A Helical Minibinder for the Penicillinase Repressor

The starting design is a 94-residue minibinder that lays three helices against the penicillinase repressor of Bacillus licheniformis. All structures and outcomes here are computed, with no experimental confirmation.

Target sequence: MKKIPQISDAELEVMKVIWKHSSINTNEVIKELSKTSTWSPKTIQTMLLRLIKKGALNHHKEGRVFVYTPNIDESDYIEVKSHSFLNRFYNGTLNSMVLNFLENDQLSGEEINELYQILEEHKNRKKE

Starting design: SKKAKKLKKKLKKLAKIIVDDVEPILKEWGVDLEEFKFDVKIELEYYEDKAEAFSDDADEEEVVELIQQFAKSLLEIVIEYIEEAEEEEEEEEQ

This is the structural model for those sequences.
Amino acid sequence: MKKIPQISDAELEVMKVIWKHSSINTNEVIKELSKTSTWSPKTIQTMLLRLIKKGALNHHKEGRVFVYTPNIDESDYIEVKSHSFLNRFYNGTLNSMVLNFLENDQLSGEEINELYQILEEHKNRKKE
Amino acid sequence: SKKAKKLKKKLKKLAKIIVDDVEPILKEWGVDLEEFKFDVKIELEYYEDKAEAFSDDADEEEVVELIQQFAKSLLEIVIEYIEEAEEEEEEEEQ
Repeated sequence: MKKIPQISDAELEVMKVIWKHSSINTNEVIKELSKTSTWSPKTIQTMLLRLIKKGALNHHKEGRVFVYTPNIDESDYIEVKSHSFLNRFYNGTLNSMVLNFLENDQLSGEEINELYQILEEHKNRKKE
Repeated sequence: SKKAKKLKKKLKKLAKIIVDDVEPILKEWGVDLEEFKFDVKIELEYYEDKAEAFSDDADEEEVVELIQQFAKSLLEIVIEYIEEAEEEEEEEEQ
């Protein structure tokens, strides 16, 4: 069964360019992303390769250039996002941590323990 | 702007706190820390670009929301690496 990879917000910006064009070469991706980001061309190329590795993109050669096509569509992304563990279980905890961080530039040991609990709870759910 | 610069510094500090706290756990699980840190880096840079648009009179709620979204995104990245490490461990049990 095909695993649907999670897409970070930075990765979503790359996927938006791919989805808009359905098929696009490396230089065109770099050109589009340079309009809205400060990422270097090397960073963008690395992001493309990593998206391929995680299964979000495919690529093939057309002549001397790589052309990228999506392996997941936008509905797959919405599905993954809607099932996000953190959206469901710890929004209140994240709000509290961020407010404290903005005031103090630190997270407390209690807040750090809550982060560990989030990670442990997610790990235990996968085993069930 | 002055608020944008301050916000970018806070984003960098939050990323460092989270990475430093989870790094020992990720090492124990055999996670590729360089790949993890790259993913954190590009996410930080994305949010720094969003922060650049903030003016000095930006709404405090918008500042809080940006930081919350960033923190959530970083924790989702951590979870992804933990899940990947668990899958590799299960495949090698034979």

Binder helix 2 crosses the target's N-terminal region, including Asp9, Trp39 and Arg50. Helices 1 and 3 meet a largely nonpolar surface further along the target chain, including Leu86, Phe101 and Leu119. Each trial alters the incumbent, the best design so far. Swapped residues always belong to the binder, and the partners they touch belong to the target.

Trial 1 is Y46F, in helix 2. Tyr46 rests against target Asp9, Ala10, Glu13 and Trp39 and hydrogen-bonds to Glu13. Relative to the start, the swap makes a better predicted binder, which becomes the incumbent. Phe46 keeps the packing without the hydrogen bond, suggesting that burying the hydroxyl costs more than it returns.

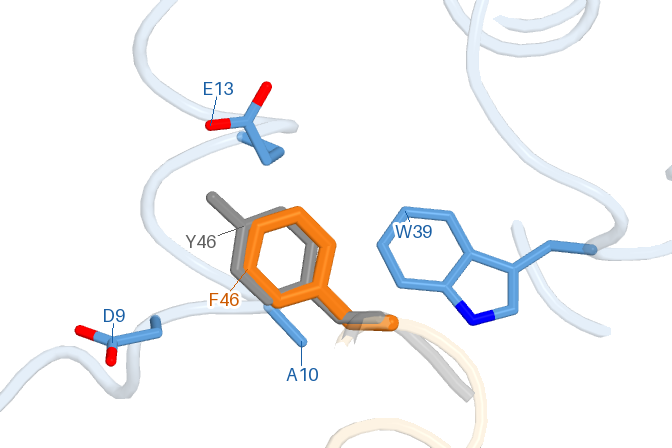
Y46F, with the old side chain gray, the new one orange, and target Asp9, Ala10, Glu13 and Trp39 blue. These views use one predicted model apiece and draw its polar contacts as dashes; the text follows the consensus of the predictions, so the two can differ.

Trial 2 is D49Y/E83D. Asp49 hydrogen-bonds to Thr38 in a target loop, and Glu83, in helix 3, to His122. The predicted outcome is a gain of affinity, and both swaps are kept. Tyr49 lies along Thr36 and Ser37 and bonds to the Lys35 backbone, while Asp83 adds a salt bridge to Lys126. Either could explain the gain.

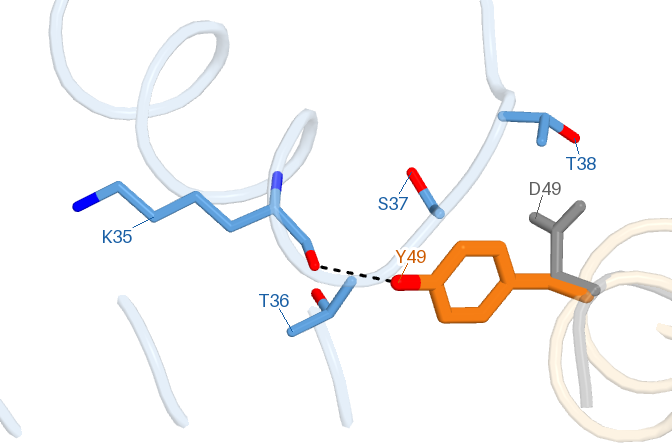
D49Y beside target Lys35, Thr36, Ser37 and Thr38.

Trial 3 is D20N/F38Q/I79L/E86L. Phe38, in helix 2, covers target Thr43, Thr46, Met47 and Arg50, Ile79 meets Leu86 and His122, and Asp20 and Glu86 make little or no contact. In this variant, modelled binding is far weaker than in the incumbent. Both leucines add packing, but Gln38 offers only a hydrogen bond to Arg50, making the lost ring the likeliest cause.

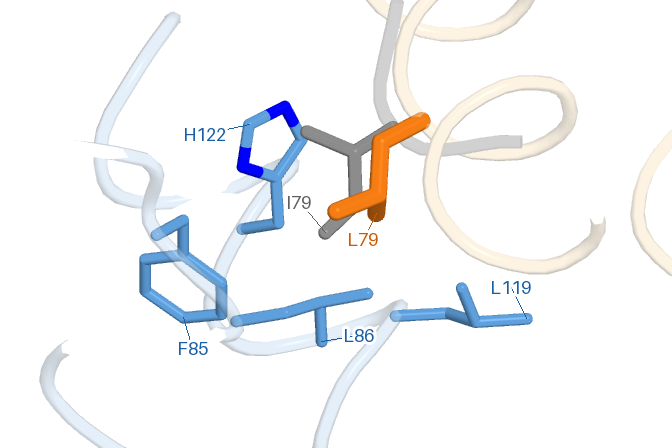
I79L among target Phe85, Leu86, Leu119 and His122.

Trial 4 is L14F/F46L. Leu14, in helix 1, touches target Phe101, and Phe46 occupies the patch beside Trp39. Predicted binding is essentially unchanged, so the incumbent stays. Phe14 still meets Phe101 and Leu46 gives up only Ala10, so both sites seem to accept either nonpolar shape.

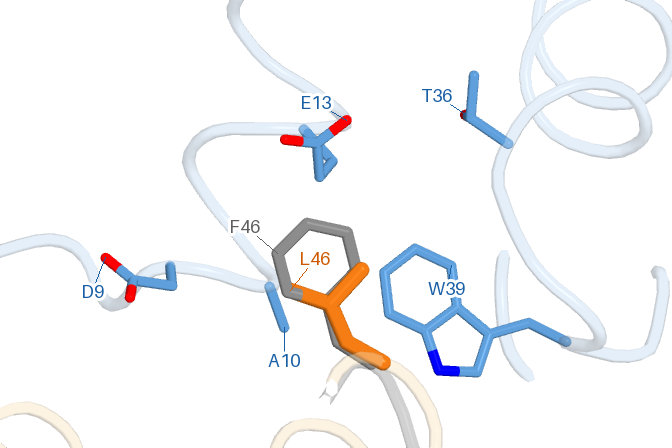
F46L near target Asp9, Ala10, Glu13 and Trp39.

Trial 5 is L14F/D21K/I79L/Y81H. Leu14 touches target Phe101, Asp21 meets Ile112 and Tyr116, Ile79 meets Leu86 and His122, and Tyr81 hydrogen-bonds to Arg50. Together the swaps make a better predicted binder, and all are carried forward. Phe14 and Lys21 keep the same partners, His81 only grazes Arg50, and Leu79 additionally reaches Leu119. Fuller nonpolar packing there may help, though no swap is isolated.

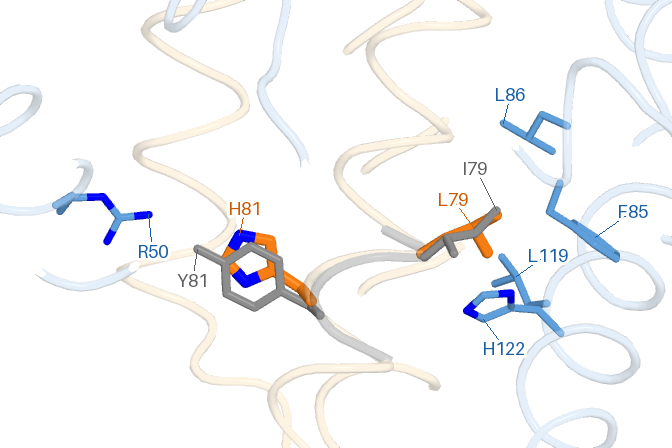
I79L and Y81H with target Arg50, Leu86, Leu119 and His122.

Trial 6 is K10F/D83E. Lys10 lies on target Phe101 and Leu102 and pairs with Asp105, while Asp83 engages His122 and Lys126. The prediction is no real change in affinity, and neither swap is kept. Phe10 retains only Leu102, and Glu83 forms a salt bridge to Lys3 instead. The original charge pairs appear dispensable.

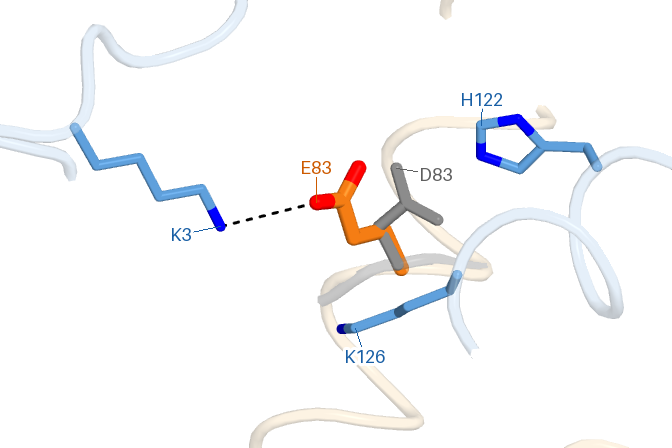
D83E with target Lys3, His122 and Lys126.

Trial 7 is D83F alone, replacing the aspartate that bonds to target His122 and Lys126. Modelled binding is about as strong as in the incumbent, which stands. Phe83 settles against Lys3 and Lys127, so this end of helix 3 seems able to exchange partners cheaply.

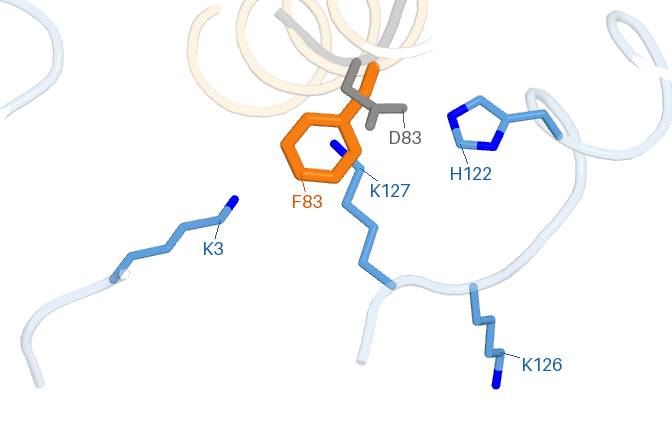
D83F with target Lys3, His122, Lys126 and Lys127.

Trial 8 is Y47N. Tyr47, in helix 2, leans on target Asp9 and hydrogen-bonds to it. Predicted binding is severely impaired, and the swap is dropped. The variant cannot be placed reliably on the target, so its contacts are unknown. Asparagine may be too short to supply tyrosine's combination of packing and hydrogen bonding.

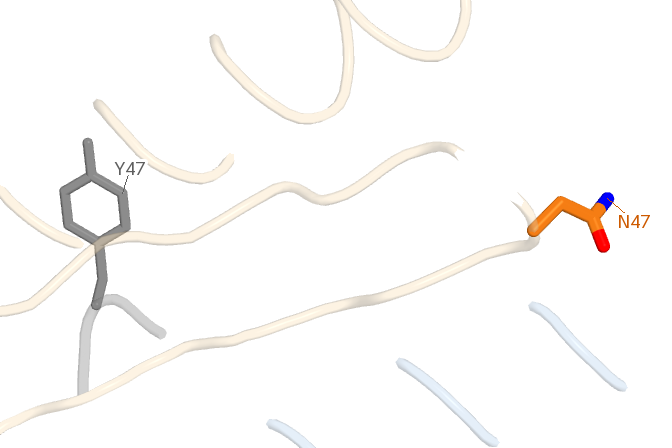
Y47N with the old binder laid onto the new pose, and no target residue near enough to draw.

Trial 9 is I17L/Q68E/K72A/E80Y. Ile17 touches target Phe101 and Leu107, Gln68 meets Asn95 and Val98, Lys72 bonds to Asn87 and Asn91, and Glu80 touches Gln6. The swaps make an equivalent predicted binder and are set aside. Ala72 loses the hydrogen bonds, while Leu17 reaches Gln106, Glu68 bonds to Asn95 and Tyr80 adds Lys54. Gains and losses may cancel.

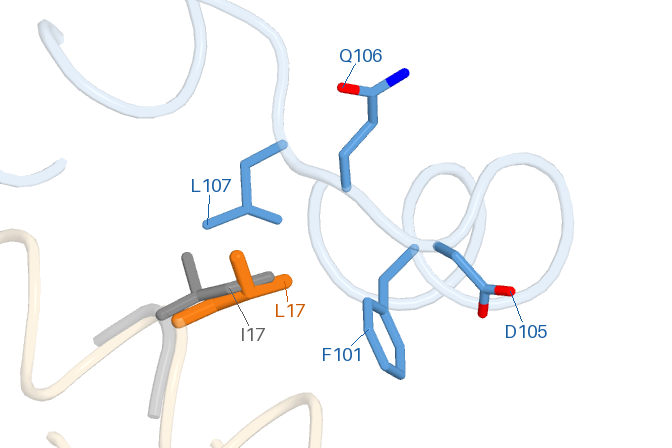
I17L beside target Phe101, Gln106 and Leu107.

Trial 10 is E86L, where the helix 3 glutamate forms a salt bridge with target Lys123. No appreciable change in affinity is predicted, and the incumbent remains. Leu86 lies against Lys123 and Lys126, whose hydrocarbon stems may offer enough packing to replace the charge pair.

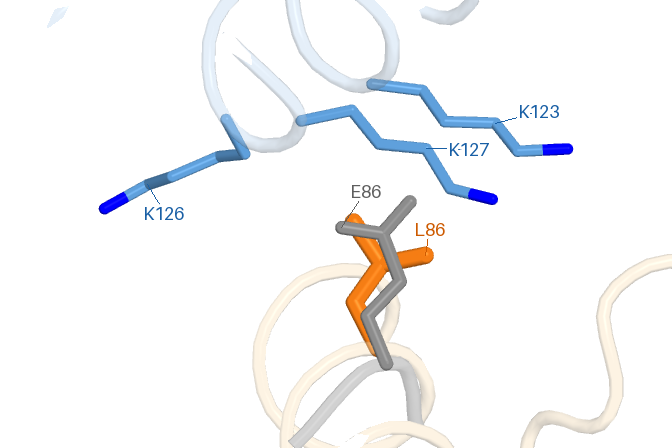
E86L beside target Lys123, Lys126 and Lys127.

Trial 11 is K21A/E86L. Lys21 touches target Ile112 and makes a backbone hydrogen bond to Tyr116, and Glu86 pairs with Lys123. Modelled binding roughly matches the incumbent's, so neither swap stays. Leu86 still touches Lys123, and Ala21 keeps the backbone bond, which probably explains the tolerance.

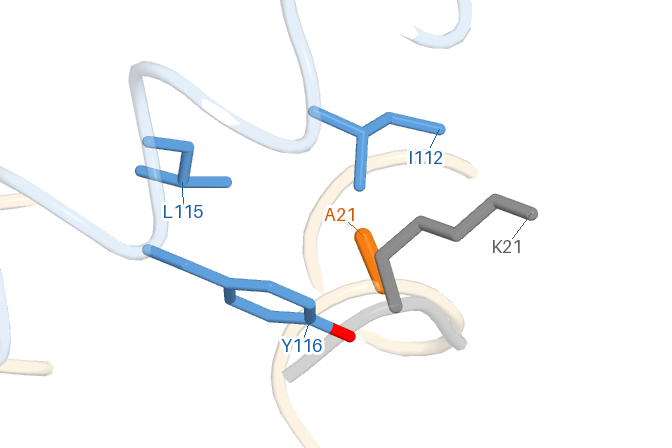
K21A near target Ile112, Leu115 and Tyr116.

Trial 12 is Y49N/I67T/K72E/L79F. Tyr49 spans target Lys35 to Ser37, Ile67 touches Val98 and Leu102, Lys72 bonds to Asn87 and Asn91, and Leu79 meets Leu86, Leu119 and His122. Predicted binding is about unchanged, and the incumbent holds. Asn49 bonds to the Thr36 backbone, Thr67 keeps its partners, Glu72 finds Phe85 and Phe89, and Phe79 trades Leu86 for Arg88 and Ile118. The interface apparently compensates by rearranging.

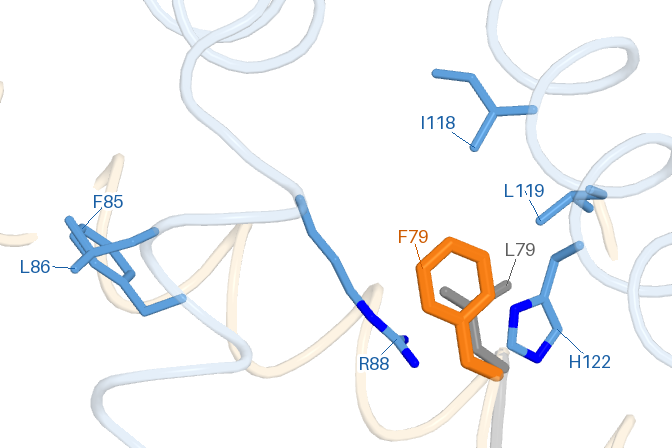
L79F among target Leu86, Arg88, Ile118, Leu119 and His122.

Trial 13 is F14Y/E43N/S73H/E86W. Phe14 touches target Phe101, Glu43 bonds to Ser8 and the backbone of Asp9 and Ala10, Ser73 grazes Asp9, and Glu86 pairs with Lys123. The set makes a poorer predicted binder and is discarded. Asn43 preserves the hydrogen bonds, His73 presses against Ser8 and Asp9, and Tyr14 and Trp86 find new packing. Binder Glu35 and Asp39 lose their salt bridges to target Arg50, so a disturbed helix 2 may be responsible.

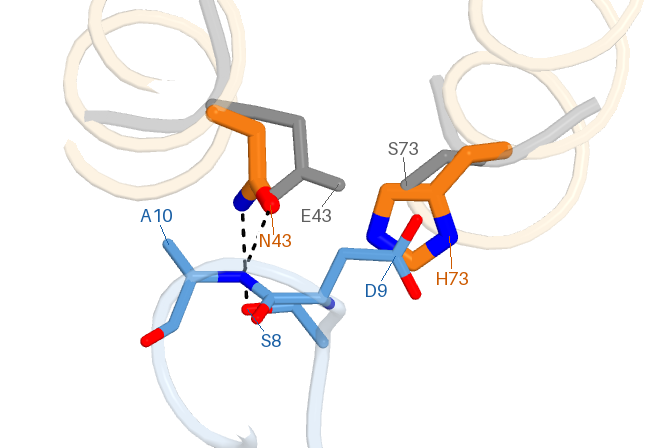
E43N and S73H around target Ser8, Asp9 and Ala10.

Trial 14 is I17S/Y49F/V64L/E76Y. Ile17 touches target Phe101 and Leu107, Tyr49 bonds to the Lys35 backbone, Val64 meets Leu99 and Leu102, and Glu76 bonds to Gln6 and Ser84. The predicted outcome is a loss of affinity, and nothing is kept. Ser17 loses Phe101, Leu64 loses Leu102, Phe49 lacks the hydrogen bond, and Tyr76 bonds to Asn87 instead. Thinner nonpolar packing is plausible, but the blame cannot be divided.

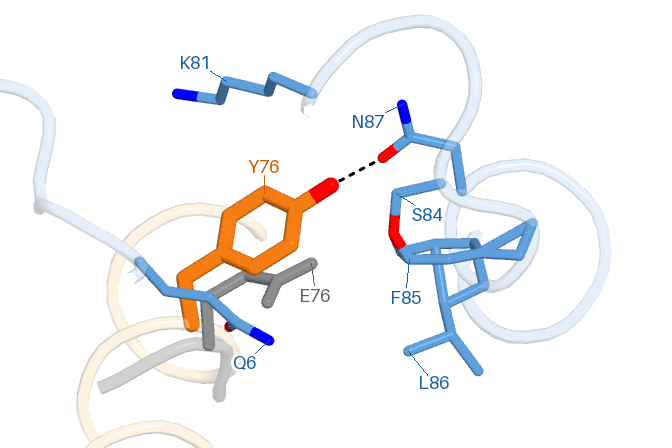
E76Y with target Gln6, Lys81, Ser84, Phe85 and Asn87.

Trial 15 is Y47R/L79R. Tyr47 bonds to target Asp9, and Leu79 sits among Leu86, Leu119 and His122. Modelled binding is much weaker than in the incumbent, which stays. Arg47 forms a salt bridge with Asp9, while Arg79 leaves Leu119 and reaches Gln6. The cost may come from losing the tyrosine ring, placing a charge among leucines, or both.

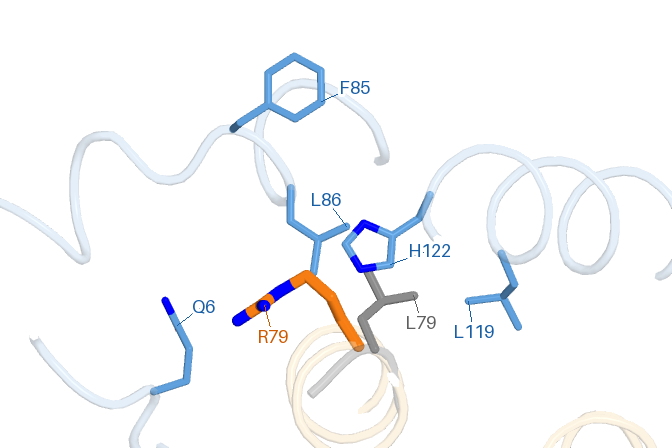
L79R with target Gln6, Leu86, Leu119 and His122.

Trial 16 is I25L/F38E/E60D/Q68E. Ile25 touches target Tyr116, Phe38 covers the patch around Met47, Glu60 has no steady partner, and Gln68 meets Asn95 and Val98. Predicted binding is impaired, and the set is dropped. Leu25 keeps Tyr116 and Glu68 keeps Asn95, but Glu38 merely brushes Thr46. Suspicion again falls on the missing ring.

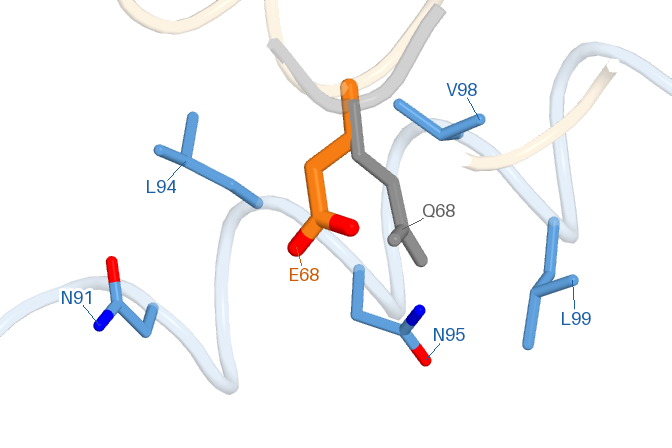
Q68E near target Asn95 and Val98.

Trial 17 is K21A alone, at the helix 1 lysine contacting target Ile112 and Tyr116. The swap makes an equivalent predicted binder and is not adopted. Ala21 retains both contacts, suggesting that lysine's charge and length contribute little.

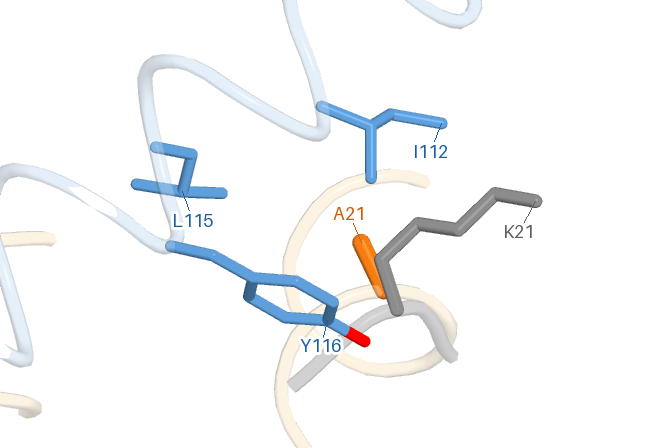
K21A beside target Ile112, Leu115 and Tyr116.

Trial 18 is F38L/Y49L. Phe38 covers target Thr43, Thr46, Met47 and Arg50, and Tyr49 spans Lys35 to Ser37. A loss of affinity is predicted, and the incumbent stands. Leu38 reaches only Thr46, while Leu49 touches Ser37 and Thr38 without a hydrogen bond. Position 38 probably needs breadth as well as nonpolar character, although either swap could contribute.

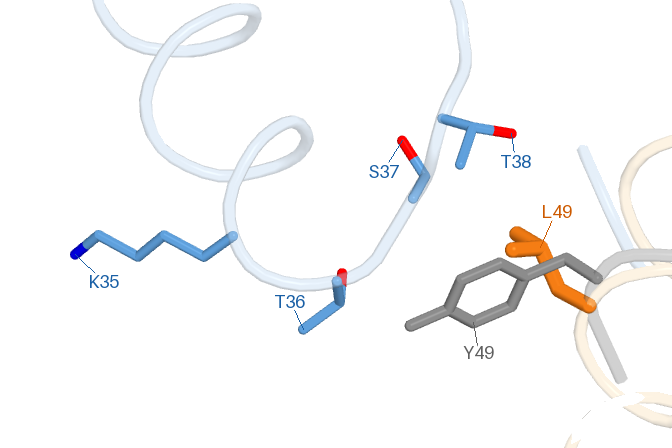
Y49L beside target Lys35, Thr36, Ser37 and Thr38.

Trial 19 is F46L alone. Phe46 touches target Asp9, Ala10, Glu13 and Trp39. Modelled binding is slightly stronger than in the incumbent, and the swap is kept. Leu46 retains all but Ala10, so the contacts do not explain the gain. Together with L14F in trial 4, the same swap made no clear difference, which fits a marginal preference.

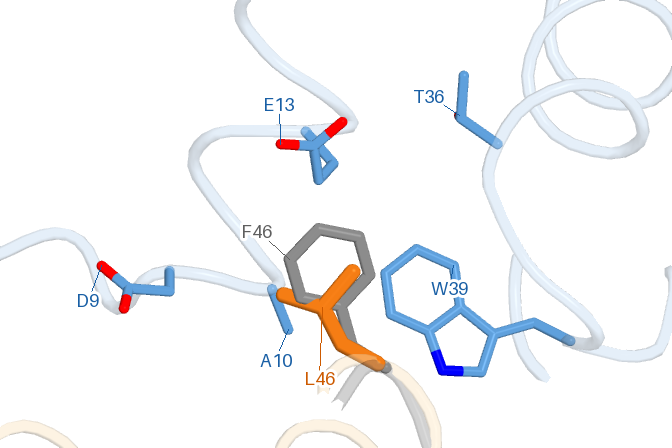
F46L with target Asp9, Ala10, Glu13 and Trp39.

The best design overall is L14F/D21K/Y46L/D49Y/I79L/Y81H/E83D. It is predicted to bind far better than the start, with a confidently modelled interface.

Final design: SKKAKKLKKKLKKFAKIIVDKVEPILKEWGVDLEEFKFDVKIELELYEYKAEAFSDDADEEEVVELIQQFAKSLLEIVLEHIDEAEEEEEEEEQ

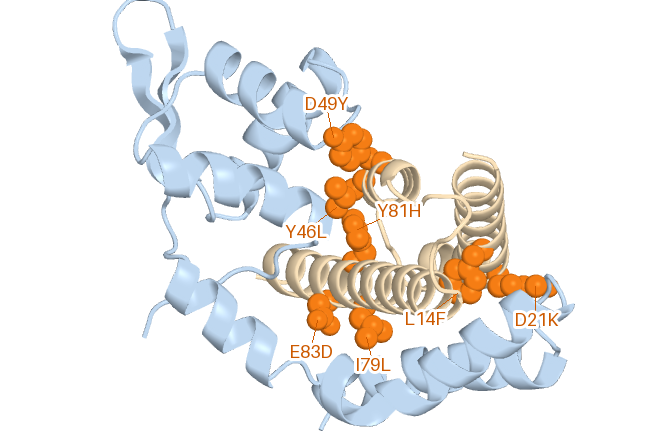
The final complex, with the target pale blue, the binder pale orange, and side chains that differ from the start as orange spheres.

Against this target, the predictions favor two aromatic anchors on binder helix 2. Tyr47, against target Asp9, has the direct support of a single swap. Phe38, across the target's Met47 patch, is implicated because every combination replacing it fares worse. Binder position 46 does best with leucine or phenylalanine, and tyrosine suits position 49 without appearing essential.

On the other helices, the predictions lean toward nonpolar binder residues at 14 and 17 against target Phe101, and at 79 against target Leu119, though this evidence comes from combined swaps. Binder positions 21, 83 and 86 accept varied chemistry. The changes to avoid are removing either aromatic anchor and, less certainly, charging position 79 or disturbing the salt bridges around target Arg50. A new hydrogen bond or charge pair should not be expected to repay the loss of well-fitted packing.